Side-chain changes in a nanobody against a YokE-like PH domain

A loop leucine, flanked in sequence by two more leucines, marked the nanobody's site on the target, a bacterial YokE-like PH domain-containing protein. All structures and outcomes here were computed, so they are plausible predictions that no experiment has checked.

Target sequence: MKTLEAIQAEIKALGDVDLFGTKKEVNCLPEIMKDSEHILYLTSGLMDGTTWLIVCTEERIILLDKGMFFGMKQTEMSLDKINSISYNKGLLLGSIEIWHGGARMIIENCTKESVKPFVDAVNNAIENRKTRSSEANVQKAVQNGSSTIDIADQLERLISMVEKGFLSQEEFETQKQKLLNS

Starting nanobody: QLQLVESGGGLVQPGGSLRLSCEASGFTFSSNTMGWYRQAPGKQRELVAFILSYGKAAYADSVKGRFTISRDNAKNTVYLQMNSLRPEDTAIYYCAKTENAGSDELGEENAYWGKGTPVTVSS

Structure prediction before any mutation:
């Protein structure tokens, strides 16, 4: 379980971040984030006429609105559902545009310093998820051997693992022989 | 008729502080972005800070951490608290009503300026 102190330490480690109007939302993060999640970056922005806290984690983008009268409004986007993310910088402010599931979301009036780090954090998190998923699938296939239908795919993955430095040439030859002799 | 009247300028030593005020009339102050510009001798006028109608502020890099913009919508007044003043802050400071402060460039063609208040930072 995350504590508010742990959350505040993660935020402090990010340096100067734009948290305008989102103190109440930050205080809710311990209840919302999983124990295994970390704040990769966060910012404040305007969406649908109100100020939202926007948080990137390893799994999702969390969006919180401080609703002064009716509690906290929460929504989220799984990183797997993001088609693209971009930013624009104006003179002193910027915006973030997210395409997800065919829909468009625009977060305005972020500080110009926050928009690139936020977009970079999201893109890096998406890339990390793809890499971990690809490596897990190959390891599962190597451990389980092969079927005749999958042999070409498994060989291609082994070659990719050698190219990425995850396997040595000796390990590749061993796995190749296992695959071909099944 | 639209008016912006700046005050609070003067002579101050380096490291000192000044608080500028700008009283506005002739428009719906509470729904407009307000800002401060400055122009040093021989230089182009530059944006110093602005404050959105709902209170979010933004600052030029050269003043960030030293200057604070604020507004009082009940008094139709915008303020600029200037701390840790340096000789390079010497300029005429203009209060401005500006239209566009989102992700785009501020709408310079839509800005309206007051007459300005001089600030001199010198030992």
């Amino acid at each position: 379980m995350k504590t508010l102190e742990a959350i505040q330490a993660e935020i402090k480690a990010l340096g100067d971040v734009d948290l305008f109007g989102t103190k109440k939302e930050v205080n809710c993060l311990p209840e919302i984030m999983k124990d295994s999640e970390h704040i990769l970056y966060l910012t404040s922005g305007l969406m649908d006429g109100t100020t939202w806290l926007i948080v990137c984690t390893e799994e999702r983008i969390i969006l919180l609105d401080k609703g002064m009268f009716f509690g906290m409004k929460q929504t989220e986007m799984s990183l797997d559902k993001i088609n693209s993310i971009s930013y624009n910088k104006g003179l002193l402010l910027g915006s973030i545009e997210i395409w997800h599931g065919g829909a468009r979301m625009i977060i305005e009036n972020c500080t110009k310093e926050s928009v690139k780090p936020f977009v970079d954090a999201v893109n890096n998190a998406i890339e990390n998820r793809k890499t971990r998923s690809s490596e897990a699938n190959v390891q599962k296939a190597v451990q389980n051997g092969s079927s005749t239908i999958d042999i070409a795919d498994q060989l291609e993955r082994l070659i990719s693992m050698v190219e990425k430095g995850f396997l040595s040439q000796e390990e590749f030859e061993t796995q190749k022989q296992k695959l071909l002799n099944s | 008729q639209l008016q912006l009247v700046e005050s609070g300028g003067g002579l101050v030593q380096p490291g000192g502080s000044l608080r500028l005020s700008c009283e506005a009339s002739g428009f719906t102050f509470s729904s407009n972005t307000m800002g401060w510009y400055r122009q040093a001798p021989g230089k182009q006028r530059e944006l110093v800070a602005f404050i959105l109608s709902y209170g979010k502020a933004a600052y030029a890099d050269s003043v960030k951490g030293r200057f604070t913009i604020s507004r009082d919508n009940a008094k139709n007044t915008v303020y600029l608290q200037m701390n840790s003043l340096r000789p390079e802050d010497t300029a005429i400071y203009y209060c401005a009503k500006t239209e566009n402060a989102g992700s785009d460039e501020l709408g310079e063609e839509n800005a309206y300026w007051g007459k300005g208040t001089p600030v001199t930072v010198s030992s």

Numbering ran sequentially along each chain and followed no antibody scheme. Initially, binder Leu47, Phe50 and Ala58 covered the target's leucine run, Leu91 to Leu93. Binder Tyr54 lay against target Phe20 and Leu46 and hydrogen-bonded to Asn109. Each round made one change to the baseline, the best binder up to that point.

Round 1, K56L, replaced a CDR2 lysine that formed a salt bridge with target Asp18, lay against Phe20 and hydrogen-bonded to the Asn109 backbone. The variant ranked worse. It could not be placed reliably on the target, probably because leucine offered neither a charge nor a side-chain hydrogen-bond donor.

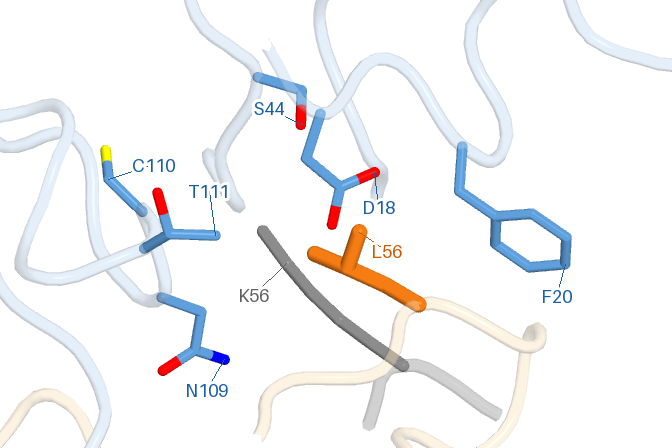
K56L (old side chain gray, new one orange) with target Asp18, Phe20 and Asn109 among the residues in blue. These views use one predicted model apiece and draw its polar contacts as dashes; the discussion ignores those that don't recur across predictions.

In round 2, A101E changed a CDR3 alanine that grazed target Leu93 and Asn109. Predicted affinity rose, and the variant became the baseline. Glu101 made no lasting contact itself, but binder Glu105 now met target Leu91 and hydrogen-bonded to the backbone of Leu91 and Leu92, suggesting an indirect benefit through a repositioned CDR3.

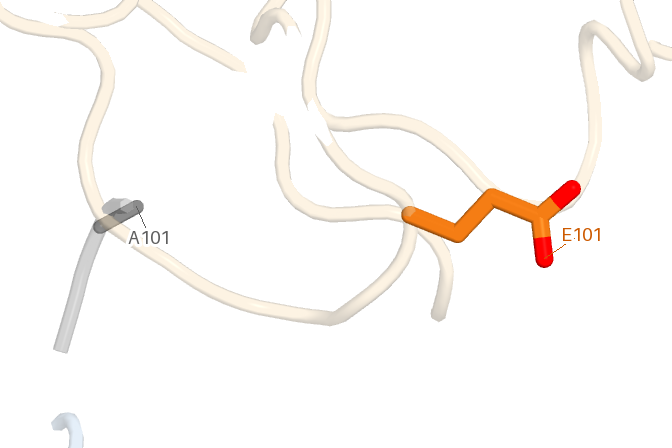
A101E, with the old binder superposed on the new pose.

Round 3 introduced L106D at a CDR3 leucine in marginal contact with target Leu91. The design ranked far worse, and its binding mode was uncertain. So slight a contact hardly explained the loss; the leucine may have helped shape its own loop.

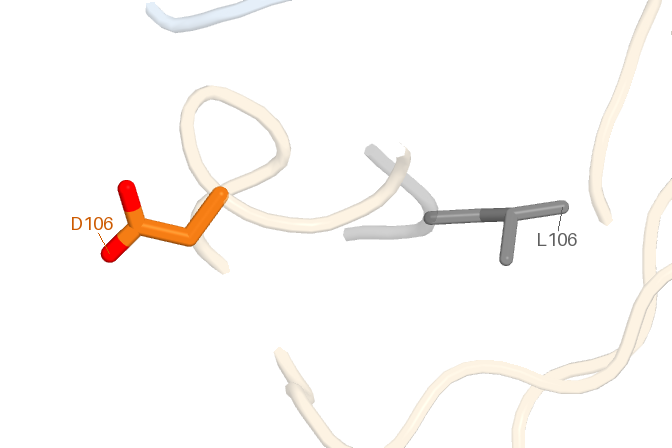
L106D, superposed on the earlier design's pose.

In round 4, E105F replaced the CDR3 glutamate that rested against target Gly90, Leu91 and Leu93 and hydrogen-bonded to the backbone from Leu91 to Leu93. Predicted affinity fell sharply. No dependable arrangement emerged, plausibly because a phenyl ring could not stand in for a carboxylate facing backbone NH groups.

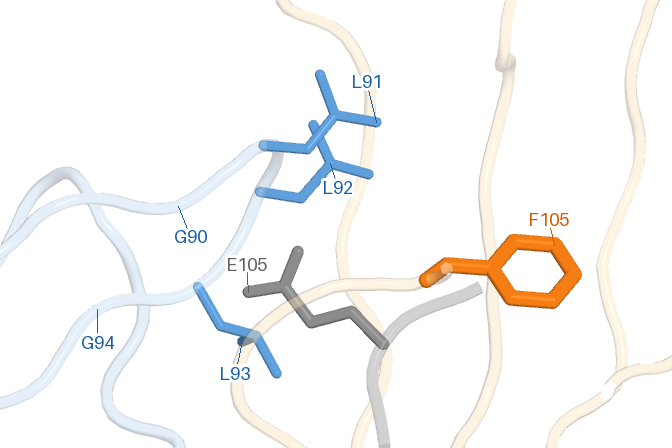
E105F with the target segment from Gly90 to Gly94.

Round 5 tested A58W in CDR2, where alanine sat against target Leu92 and Leu93. This variant ranked far worse. It had no convincing placement, and the indole was probably too large for a space that suited a methyl group.

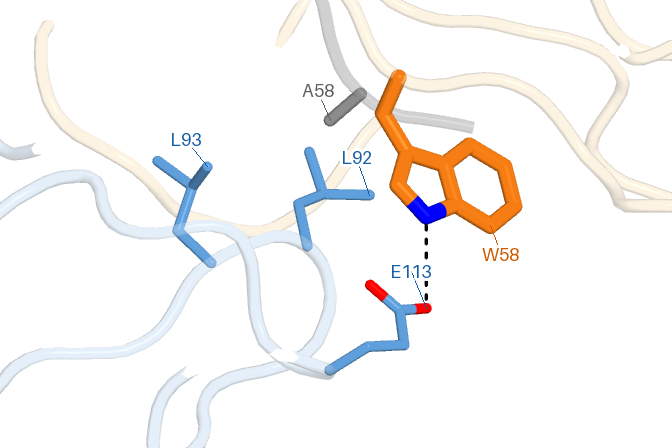
A58W with target Leu92, Leu93 and Glu113.

Round 6, E105Y, put tyrosine in place of the glutamate bonded to the backbone of the target's leucine run. Predicted affinity fell. Tyr105 only brushed target Leu91, and binder Tyr54 lost its contact with target Leu46. A hydroxyl on a bulky ring seemed a poor substitute for the carboxylate.

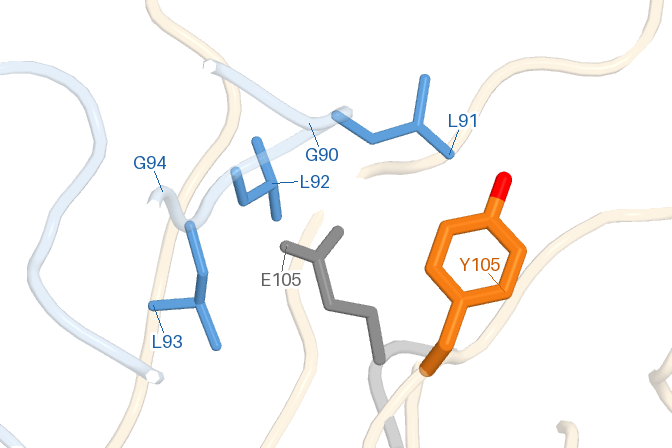
E105Y beside target Gly90 to Gly94.

In round 7, E105D shortened the same backbone-binding side chain by one methylene while keeping its charge. The result ranked far worse, with no well-defined complex. Charge alone thus appeared insufficient, and aspartate probably could not reach the target backbone.

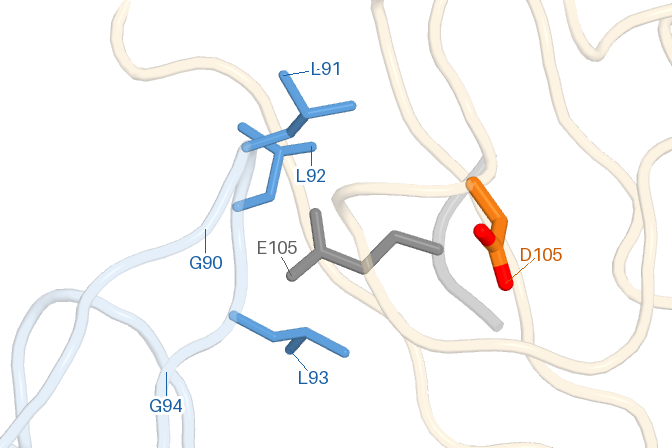
E105D on the earlier design's pose, with target Gly90 to Gly94.

Round 8, A58F, returned to the alanine beside target Leu92 and Leu93. Predicted affinity fell steeply, and the binder's position became uncertain. Phenylalanine usually pairs well with leucine, so crowding was the likely cause, as with tryptophan.

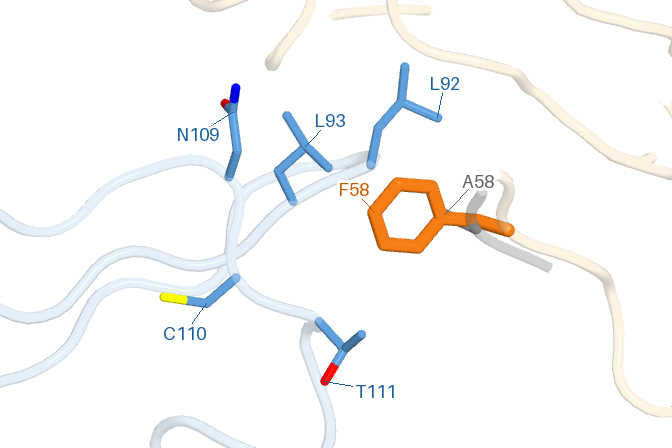
A58F with target Leu92, Leu93 and Asn109 to Thr111.

With G55W, round 9 added a side chain at a CDR2 glycine that lightly touched target Phe20. The variant ranked far worse and found no reliable fit. Tryptophan may have clashed with its surroundings or disfavored a backbone turn that glycine allowed.

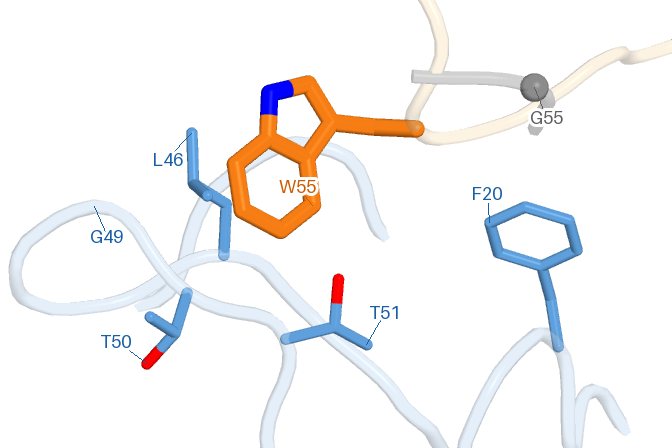
G55W with target Phe20, Leu46 and Gly49 to Thr51.

Round 10, E105L, exchanged the glutamate lying along target Gly90 to Leu93 for an aliphatic residue. It ranked worse than the baseline. Leu105 held no persistent contact, and binder Tyr54 again parted from target Leu46. Added hydrophobicity apparently did not compensate for the lost hydrogen bonds.

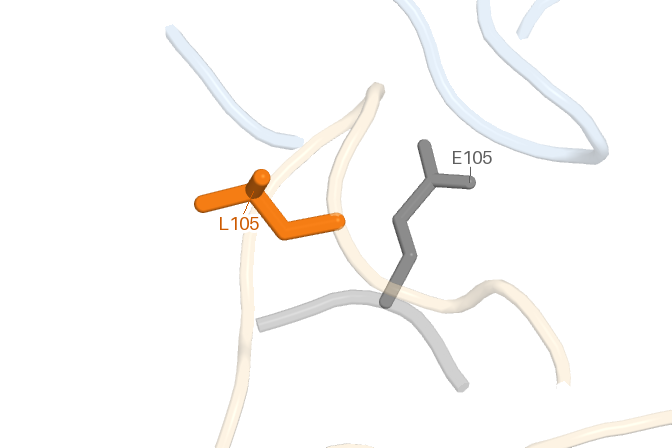
E105L, with the old binder superposed on the new pose.

In round 11, L52I changed a CDR2 leucine nestled against target Leu93 and Asn109. A large fall in predicted affinity followed, and the complex was poorly defined. Isoleucine matches leucine in size but branches nearer the backbone, which suggested that shape mattered here.

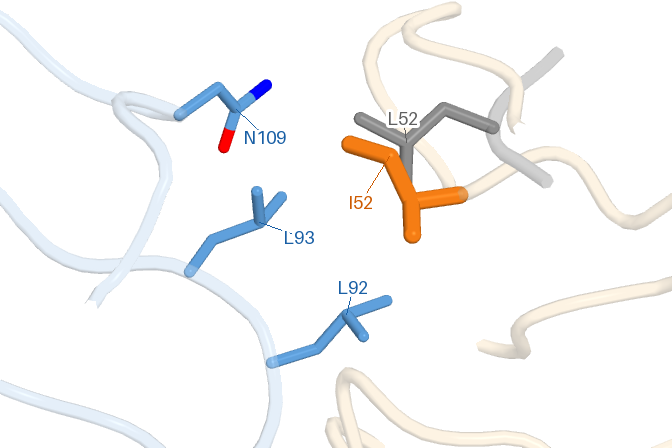
L52I with target Leu92, Leu93 and Asn109.

Round 12 made G107T at a CDR3 glycine that skimmed target Leu91. The design ranked better, and the change joined A101E in the baseline. Thr107 packed against that leucine, its short side chain probably supplying surface that glycine lacked.

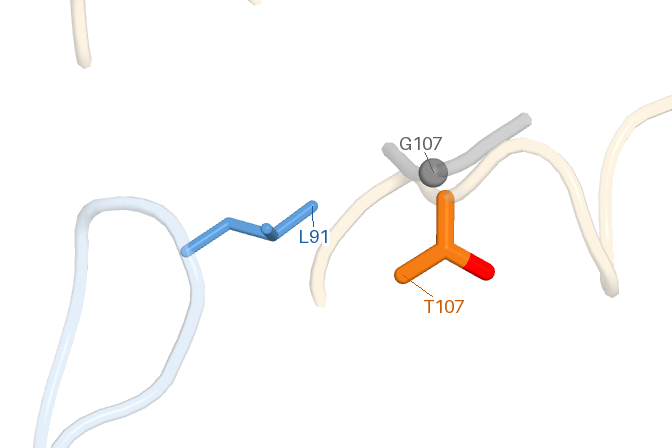
G107T with target Leu91.

In round 13, E99R reversed the charge of a CDR3 residue that had no stable contact with the target. Predicted affinity rose, and the change was carried forward. Arg99 had no such contact either, so the interface did not explain the gain, although relief of repulsion within the acidic CDR3 was one possibility.

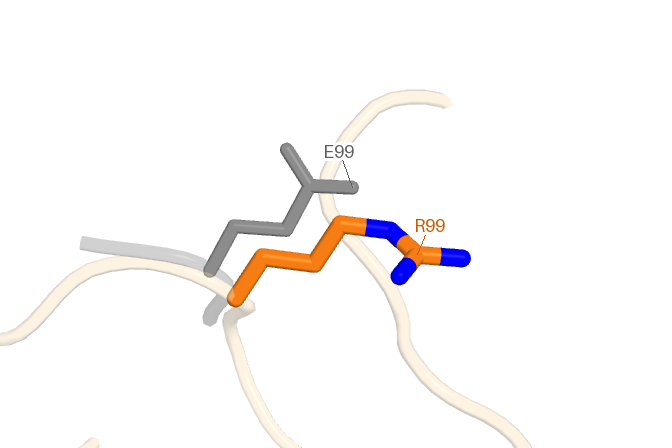
E99R in the binder.

Round 14, N100E, changed the neighboring asparagine, which likewise did not consistently meet the target. The ranking was essentially unchanged, and the baseline kept Asn100. Glu100 also formed no lasting contact, consistent with a position that contributed little to the interface.

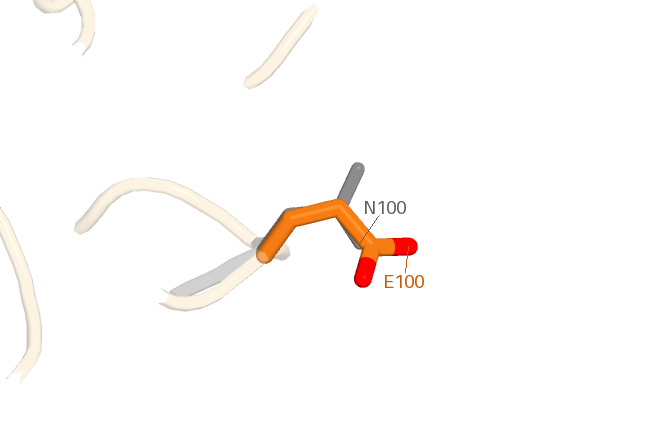
N100E in the binder.

Round 15, K56N, replaced the lysine that engaged target Asp18, Phe20 and the Asn109 backbone. The variant ranked far worse and could not be positioned with confidence. Asparagine is polar but, like leucine, neutral and shorter than lysine, so both losses pointed to a need for charge and reach.

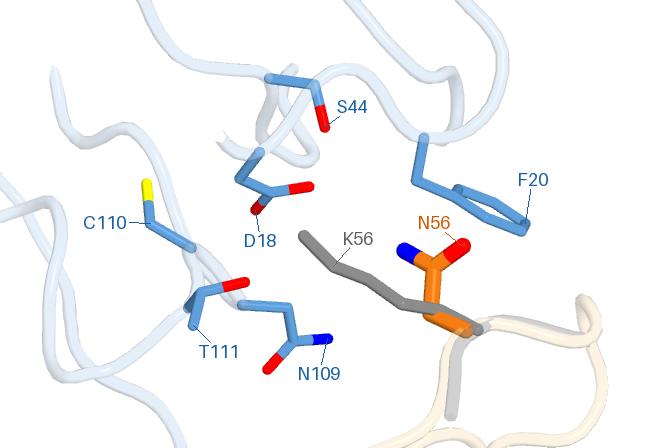
K56N on the earlier design's pose, with target Asp18, Phe20 and Asn109.

The best design in the series combined E99R, A101E and G107T. It ranked far better than the starting nanobody, and its interface was predicted with moderate confidence.

Best design: QLQLVESGGGLVQPGGSLRLSCEASGFTFSSNTMGWYRQAPGKQRELVAFILSYGKAAYADSVKGRFTISRDNAKNTVYLQMNSLRPEDTAIYYCAKTRNEGSDELTEENAYWGKGTPVTVSS

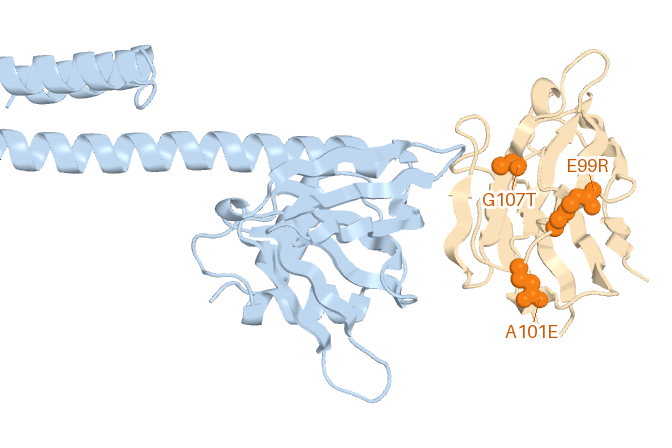
The final complex, with the target pale blue, the binder pale orange and the side chains that differ from the start as orange spheres.

Overall, the predictions favored a binder that met both the side chains and the backbone of the target's leucine run. Binder Leu47, Phe50, Leu52, a small Ala58 and Thr107 provided the packing, while Glu105 bonded to the backbone and outranked every replacement tried. Beside them, an aromatic Tyr54 and a long, positive Lys56 engaged target Phe20 and Asn109, with the lysine also pairing with target Asp18. Binder Ser103 bonded through its backbone to target Asn109, and binder Lys64 paired with target Glu113, which also lay near the like-charged binder Asp61. The roles of binder positions 47, 50, 54, 61, 64 and 103 rested on modelled contacts alone, since none was varied.

Within the binder's CDR3, the predictions also favored Arg99, Glu101 and Leu106, despite little or no target contact. They disfavored large aromatics at binder positions 55 and 58, isoleucine at 52, neutral residues at 56, aspartate at 106, and a shorter or uncharged side chain at 105.